# Side-chain changes in a minibinder against a PepSY domain-containing protein

The target is a PepSY domain-containing protein, with this sequence: MKKKMFVLSLGAGALMLAAHAASAQSRNCAEHSQVVERLADRWGESRQSMGLAANNSVIEVFASLETGTWTITVTEPGGPTCLVASGQAYQVLAEALPNTDAPA

The starting binder is: SEEFLAALLKSPNFPADFGRFAKLFDIFTGPSDEEQIRFFEELARLAERLGYPERAEFIRRFVDRIRAS

Modelled complex:
């Protein structure tokens, strides 16, 4: 049973490597400047907003107002920029905070 | 895999699903424009073999945009 024995011989090492690769592959990540530049230049998606999350990760929202496509990323301190979500039909909301300015 | 690509080409939401795939492929897998052109030209040929000539043409128009950029 050469194939079974060959697979079993590869299985321990290959399984561990596949688990590591699957973990890395399940996070679609790239260098931040590459992500920002490519979204803007190829896909027309400019940064719309950003926020600091727990653990000091930065969440960024990119969108194209022309196509309506959008992308959300997370970047851990010192780490790569990883995809969180992507979709269509992006809407810019022009909601102001409740008006606290007294009219003159 | 070829099974994943066939499912993508057969998707009932093909234009949107293709667009999401192409964006992620471009940004997060790191192929050069030449590599992308070769890949998507082969994908268009696969679409024709699977019986989706309109989707093949859609992919070829995307390739033309890569070449123009």
């Amino acid at each position: 049973m050469k194939k079974k024995m060959f697979v079993l011989s590869l299985g321990a090492g290959a399984l561990m490597l596949a688990a590591h690769a699957a973990s890395a592959q399940s996070r679609n990540c790239a260098e931040h400047s590459q992500v920002v530049e490519r979204l803007a230049d190829r896909w027309g998606e400019s940064r719309q907003s950003m926020g600091l999350a727990a653990n000091n990760s930065v969440i960024e929202v990119f969108a194209s107002l022309e196509t309506g496509t959008w992308t959300i990323t997370v970047t851990e301190p010192g780490g790569p920029t990883c995809l969180v979500a992507s979709g269509q039909a992006y809407q810019v909301l022009a909601e102001a905070l409740p008006n606290t300015d007294a009219p003159a | 895999s070829e099974e994943f690509l066939a499912a993508l080409l057969k998707s009932p939401n093909f234009p949107a699903d293709f667009g999401r795939f192409a964006k992620l492929f471009d940004i997060f897998t790191g192929p050069s424009d030449e590599e992308q052109i070769r890949f998507f030209e082969e994908l268009a040929r696969l679409a024709e073999r699977l019986g989706y000539p309109e989707r093949a043409e859609f992919i070829r128009r995307f390739v033309d945009r890569i070449r123009a950029s």

All structures and binding effects here are model predictions, not experimental findings.

## Variant 1

Relative to the starting binder, our first baseline, changing alanine 22 to isoleucine, lysine 23 to asparagine and aspartate 26 to isoleucine greatly weakens the predicted association. The model finds no reliable placement for the variant.

All three positions lie in the binder's second helix and originally touch target Trp43. Lys23 also forms a salt bridge with target Glu45, while Asp26 pairs with target Arg38 and Arg42. Removing both charges plausibly hurts, but the three effects cannot be separated.

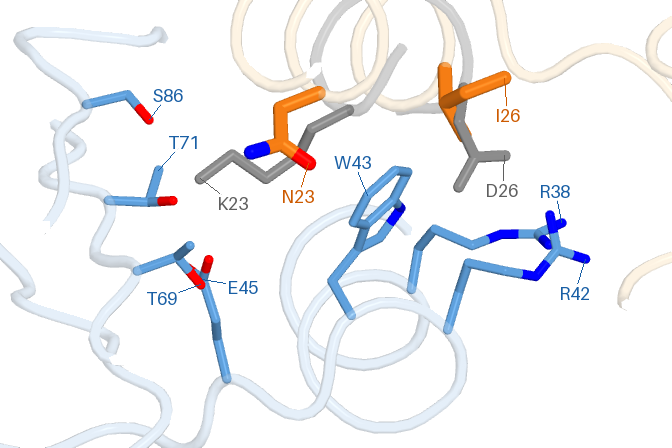
Lysine 23 to asparagine and aspartate 26 to isoleucine on the baseline pose near target Arg38, Arg42, Trp43 and Glu45, with old side chains gray, new ones orange and target residues blue. The close-ups each come from a single predicted structure, whose polar contacts are dashed; the text goes by what most predictions agree on, which may be fewer bonds.

## Variant 2

All told, the phenylalanine 28 to asparagine variant is predicted to bind much more weakly. It has no dependable pose. Binder Phe28, in the loop after the second helix, rests against target Asn28, Cys29, Ala30, Val35 and Leu83. A small polar amide is probably a poor substitute for a broad ring on this largely nonpolar patch.

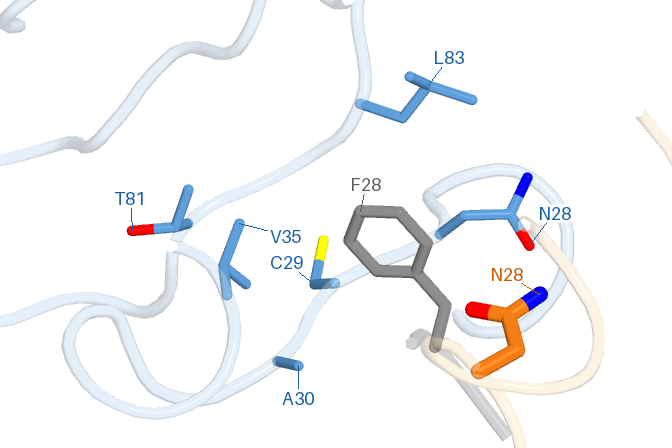
Phenylalanine 28 to asparagine on the baseline pose, beside target Cys29, Val35 and Leu83.

## Variant 3

In silico, changing alanine 16 to arginine, aspartate 26 to leucine and phenylalanine 28 to leucine should lower affinity sharply. No convincing complex emerges. A long charged chain replaces the methyl group beside target Gln88, while the binder loses both its arginine-pairing carboxylate and its loop ring. Any of these could contribute.

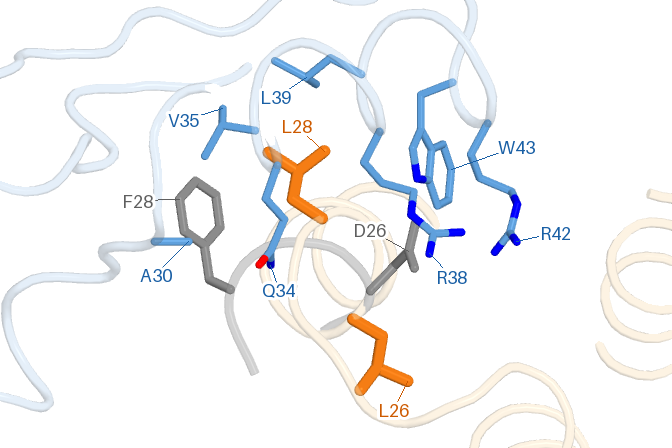
Aspartate 26 and phenylalanine 28, each to leucine, on the baseline pose near target Val35, Arg38 and Arg42.

## Variant 4

With alanine 22 to asparagine, predicted binding deteriorates badly. The binder can no longer be placed with confidence. Ala22 lies against target Trp43, and this close nonpolar contact may leave little room for an amide. Asparagine also favors helices less than alanine does.

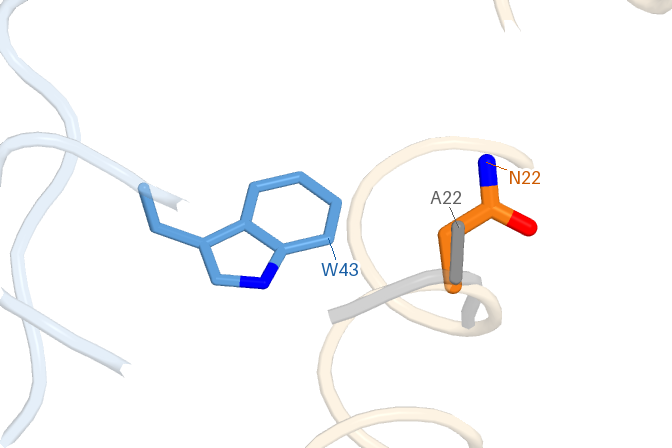
Alanine 22 to asparagine on the baseline pose, beside target Trp43.

## Variant 5

Applied together, aspartate 26 to glutamine, phenylalanine 28 to leucine and phenylalanine 62 to valine are predicted to be highly detrimental to binding. The pose is uncertain. Glutamine can hydrogen-bond but cannot offset the target arginines' charge, and two binder rings disappear, including the one from the fourth helix that touches target Trp43. Their separate costs are unknown.

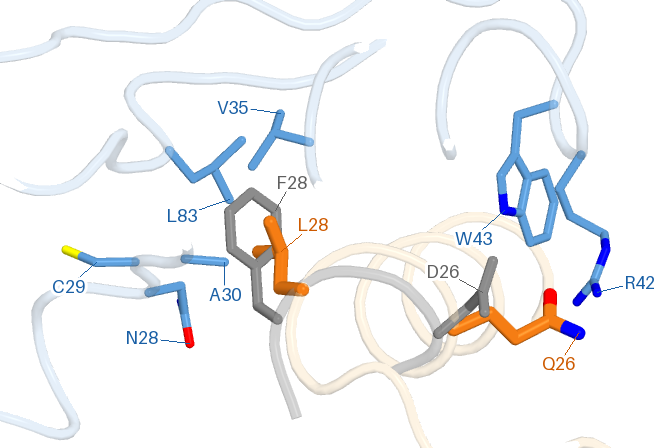
Phenylalanine 28 to leucine and aspartate 26 to glutamine on the baseline pose, near target Val35, Arg42 and Leu83.

## Variant 6

The prediction for phenylalanine 28 to methionine is that binding is far down. Again there is no trustworthy pose. Methionine is hydrophobic, yet it fares poorly, as asparagine did. The patch around target Val35 and Leu83 seems to need the ring's flat, rigid shape as well as its nonpolar character.

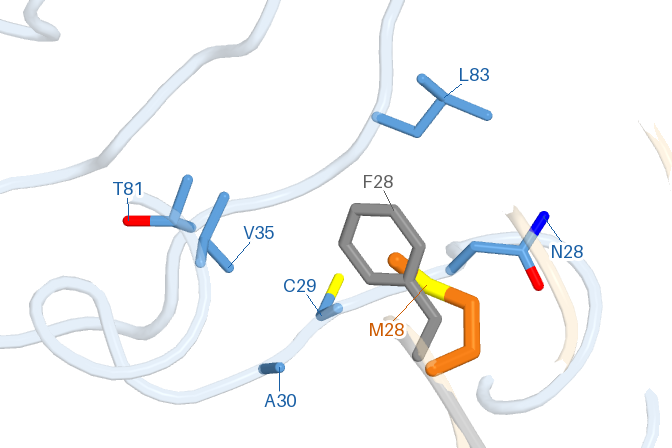
Methionine replacing phenylalanine 28 on the baseline pose, near target Ala30, Val35 and Leu83.

## Variant 7

Relative to the baseline, leucine 24 to isoleucine strengthens the predicted association. This second-helix residue keeps its contact with target Leu83 and adds target Ala21 and Asn28. Binder Phe4, Phe21 and Phe25 also gain contacts, with target Ala22, Ala21 and Ala18 respectively. Branching nearer the backbone may help the binder settle against this alanine-rich helix. The variant becomes the baseline.

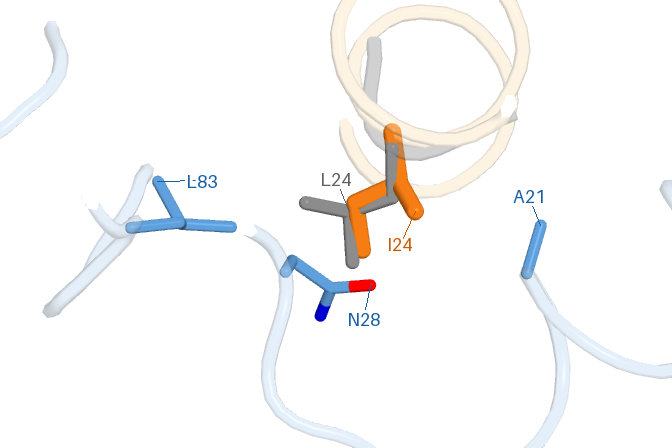
Leucine 24 to isoleucine, with the old binder overlaid on the new pose, beside target Ala21, Asn28 and Leu83.

## Variant 8

Overall, the variant with glycine 19 to tyrosine, lysine 23 to serine and isoleucine 66 to threonine is expected to bind far more weakly. Its placement is unresolved. Tyrosine adds bulk where glycine only grazed target Trp43, serine cannot form lysine's salt bridge to target Glu45, and threonine offers less nonpolar surface to target Arg42. No single cause can be picked out.

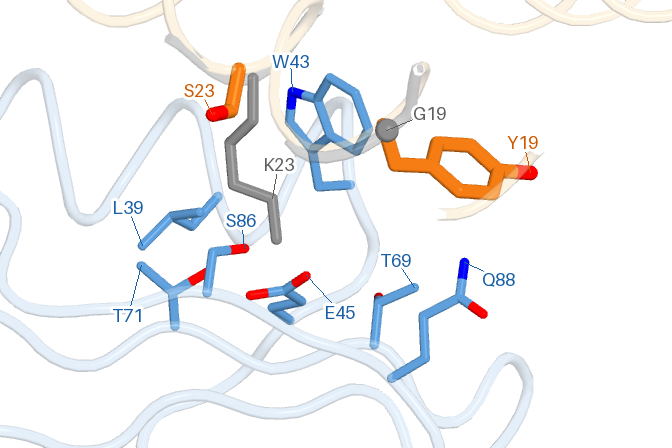
Lysine 23 to serine and glycine 19 to tyrosine on the baseline pose, near target Trp43, Glu45 and Thr71.

## Variant 9

By computation, aspartate 26 to asparagine should lower affinity substantially. Asparagine keeps the hydrogen bond to target Trp43 and makes a backbone hydrogen bond with target Arg38, but both salt bridges vanish. The pose shifts, and binder Phe21, Ile24 and Phe25 lose contacts with the alanine-rich helix. Because the two side chains are nearly the same shape, this is good evidence that the negative charge matters.

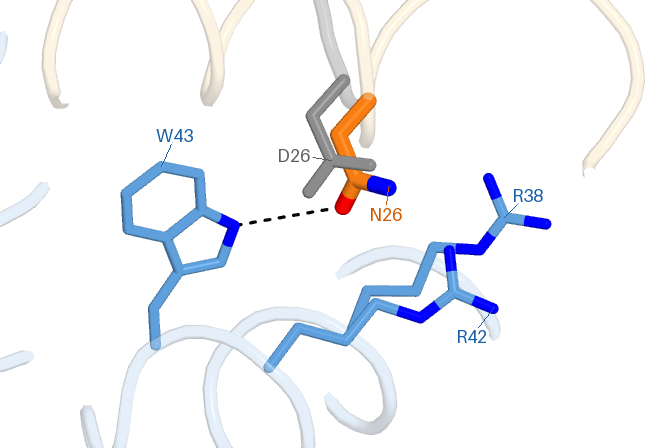
Aspartate 26 to asparagine, with target Arg38, Arg42 and Trp43.

## Variant 10

With alanine 16 to threonine, aspartate 26 to arginine and glutamate 42 to phenylalanine, modelled binding worsens greatly. No pose is credible. Position 26 now brings positive charge toward two target arginines, which probably repel it. However, the binder also alters its contact with target Gln88 and gives up Glu42's hydrogen bond to target Ser9, so repulsion may be only part of the cause.

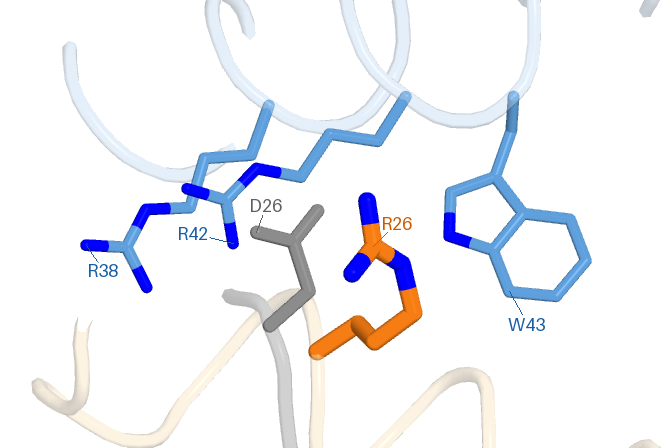
Aspartate 26 to arginine, with target Arg38, Arg42 and Trp43.

## Variant 11

In this binder, arginine 49 to lysine is predicted to be roughly neutral for binding. The third-helix arginine only brushes target Phe6, and lysine makes no lasting contact. Elsewhere one packing contact appears and another disappears. A charge-preserving swap at the rim apparently matters little, and the baseline stays.

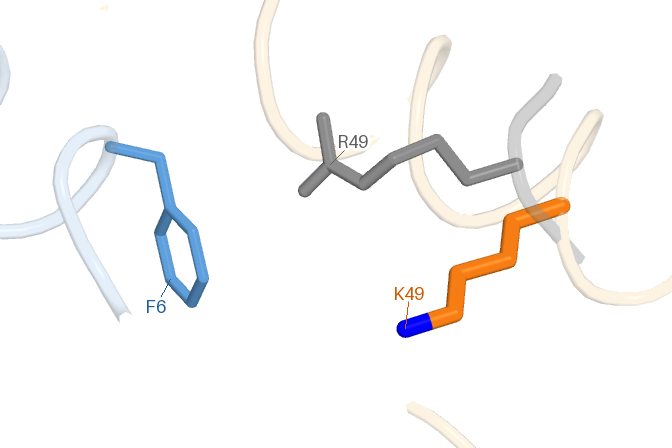
Arginine 49 to lysine, near target Phe6.

## Variant 12

The call for lysine 23 to tyrosine is that predicted binding is down. Tyrosine still lies against target Trp43 and hydrogen-bonds to target Glu45 and Thr71, but it loses the salt bridge, the Leu39 contact and the bond to Ser86. The pose shifts, trading other contacts too. A neutral hydroxyl seems to replace lysine's charged tip only in part.

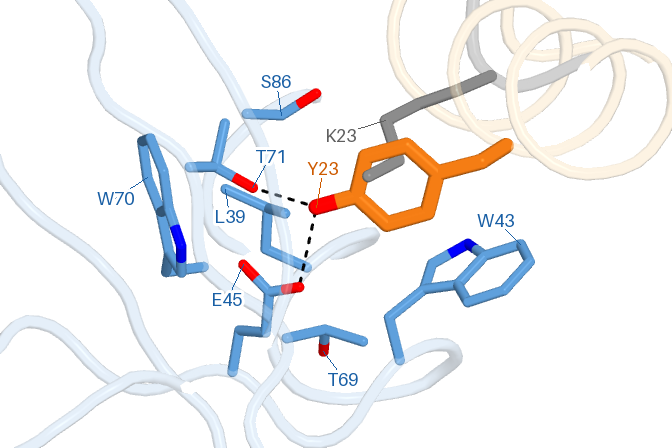
Lysine 23 to tyrosine, among target Leu39, Trp43, Glu45, Thr71 and Ser86.

## Variant 13

Compared with the baseline, arginine 20 to asparagine leaves the predicted association essentially unaltered. Both side chains touch target Ser86 from the second helix. Asparagine adds a hydrogen bond there, but the pose shifts and binder Lys23 loses its own bond to that serine. Gains and losses seem to cancel, and Arg20 is retained.

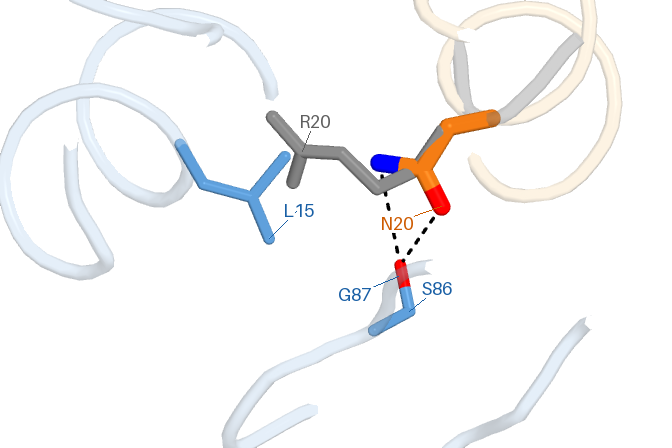
Arginine 20 to asparagine, with the old binder overlaid on the new pose, near target Ser86 and Gly87.

## Variant 14

Taken as a whole, the variant with phenylalanine 25 to methionine, proline 31 to leucine and leucine 46 to alanine is predicted to bind more strongly. Met25 keeps target Ala21 but lets go of Leu17 and Ala18. Binder Leu31 touches target Leu17, as the loop proline did, and Ala46 in the third helix gains target Leu8.

Binder Glu2, Leu5 and Phe39 pick up target Leu8, Ala18 and Ala14 respectively, while a few other contacts go, including the hydrogen bond to target Ser9. This nonpolar stretch appears to repack more favorably, though no one change can be credited. All three enter the baseline.

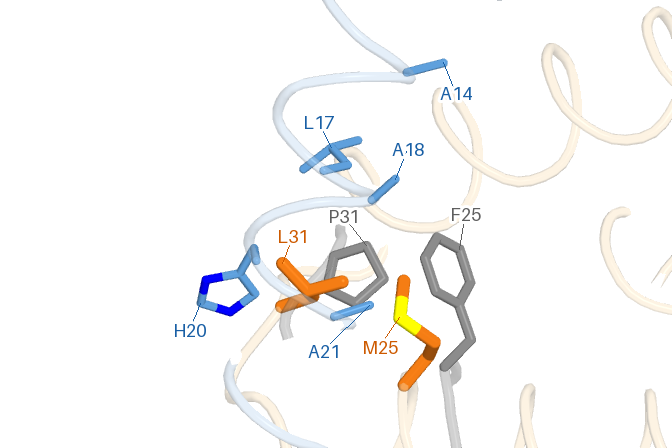
Phenylalanine 25 to methionine and proline 31 to leucine, along target Leu17, Ala18 and Ala21.

## Variant 15

In the model, isoleucine 27 to tyrosine, phenylalanine 28 to isoleucine and glutamate 42 to glutamine should lower affinity steeply. The variant lacks a reliable pose. Binder Ile27 fits against target Val35, Arg38 and Leu39, where tyrosine may be too large, while Glu42 now hardly meets the target. Losing Phe28 could suffice to explain the result, although it is not isolated here.

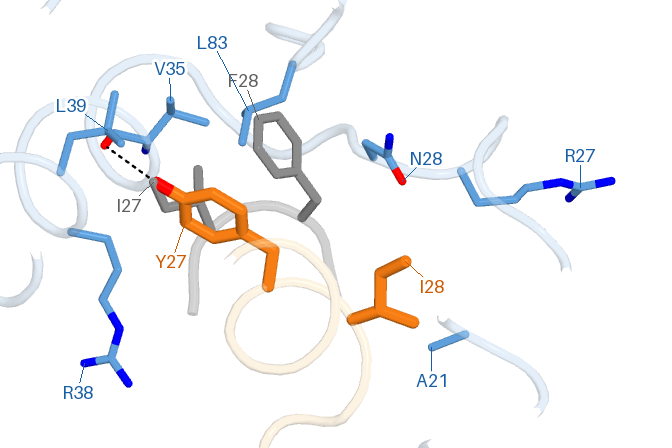
Isoleucine 27 to tyrosine and phenylalanine 28 to isoleucine, near target Val35, Leu39 and Leu83.

## Variant 16

With isoleucine 24 to leucine, threonine 29 to serine and phenylalanine 62 to isoleucine, predicted binding deteriorates markedly. Leu24 keeps target Asn28 but loses Leu83. Ser29 only skims target His20, with which the loop threonine made a backbone hydrogen bond. Ile62 still touches target Trp43. The lost contacts point toward positions 24 and 29 without distinguishing them.

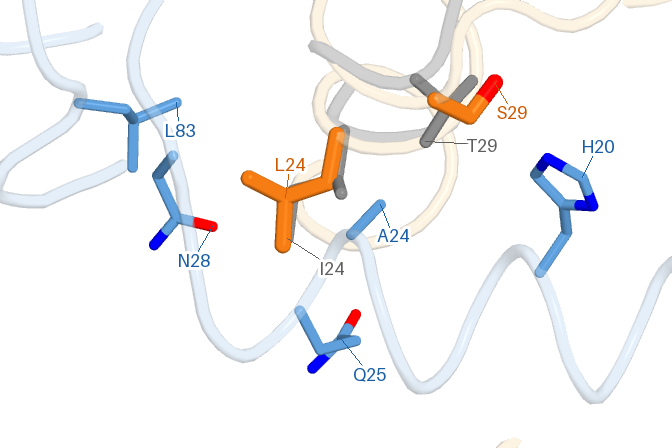
Isoleucine 24 to leucine and threonine 29 to serine, near target His20, Asn28 and Leu83.

## Variant 17

Applied alone, phenylalanine 62 to isoleucine is predicted to be about neutral for binding. Contact with target Trp43 becomes faint, and binder Lys23 loses target Leu39. This ring seems dispensable, suggesting that the previous variant suffered from its other changes or from the combination. The baseline keeps Phe62.

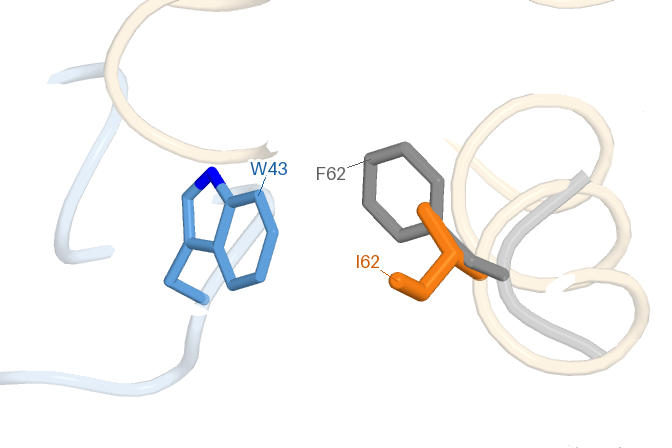
Phenylalanine 62 to isoleucine, beside target Trp43.

## Variant 18

For proline 15 to isoleucine, alanine 22 to asparagine and phenylalanine 28 to valine, computed binding is well down. Position 15 remains marginal at target Gln88, and Asn22 still meets target Trp43. Val28 touches target Ala24, Asn28 and Cys29 but no longer reaches Ala30, Val35 or Leu83. Contacts with target Ser86 also disappear. The result agrees with the earlier single changes at 22 and 28, without apportioning the loss.

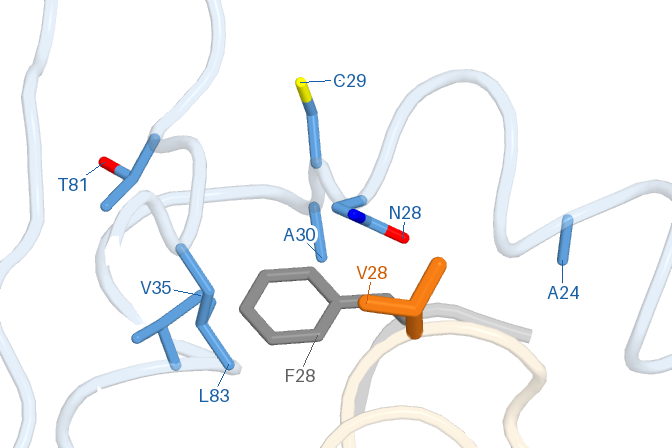
Phenylalanine 28 to valine, near target Ala24, Cys29, Val35 and Leu83.

## What the target wants

The best design is variant 14, which carries leucine 24 to isoleucine, phenylalanine 25 to methionine, proline 31 to leucine and leucine 46 to alanine. It is predicted to bind far better than the starting binder, with a confidently modelled interface.

Its sequence is: SEEFLAALLKSPNFPADFGRFAKIMDIFTGLSDEEQIRFFEELARAAERLGYPERAEFIRRFVDRIRAS

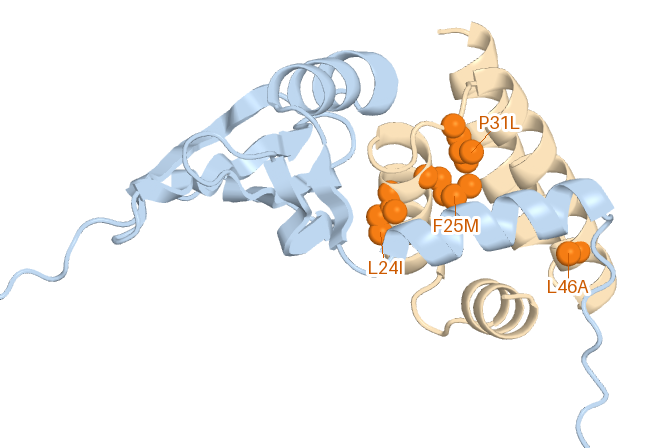
The final complex, with the target pale blue, the binder pale orange and side chains that differ from the start as orange spheres.

The predictions favor an interface carried by the binder's second helix and the following loop. They favor a negative charge at 26 for target Arg38 and Arg42, lysine at 23 for target Glu45 and its polar neighbors, and phenylalanine at 28 for the patch around target Val35 and Leu83. Small, nonpolar alanine suits position 22 against target Trp43, and isoleucine is preferred to leucine at 24.

Met25, Leu31 and Ala46 are favored as a set along the target's nonpolar stretch from Leu8 to Ala21, while positions 20, 49 and 62 each tolerate the one substitution tested alone. The predictions argue against removing the charge at 23 or 26, placing asparagine at 22, or giving up the ring at 28, even for another hydrophobic side chain.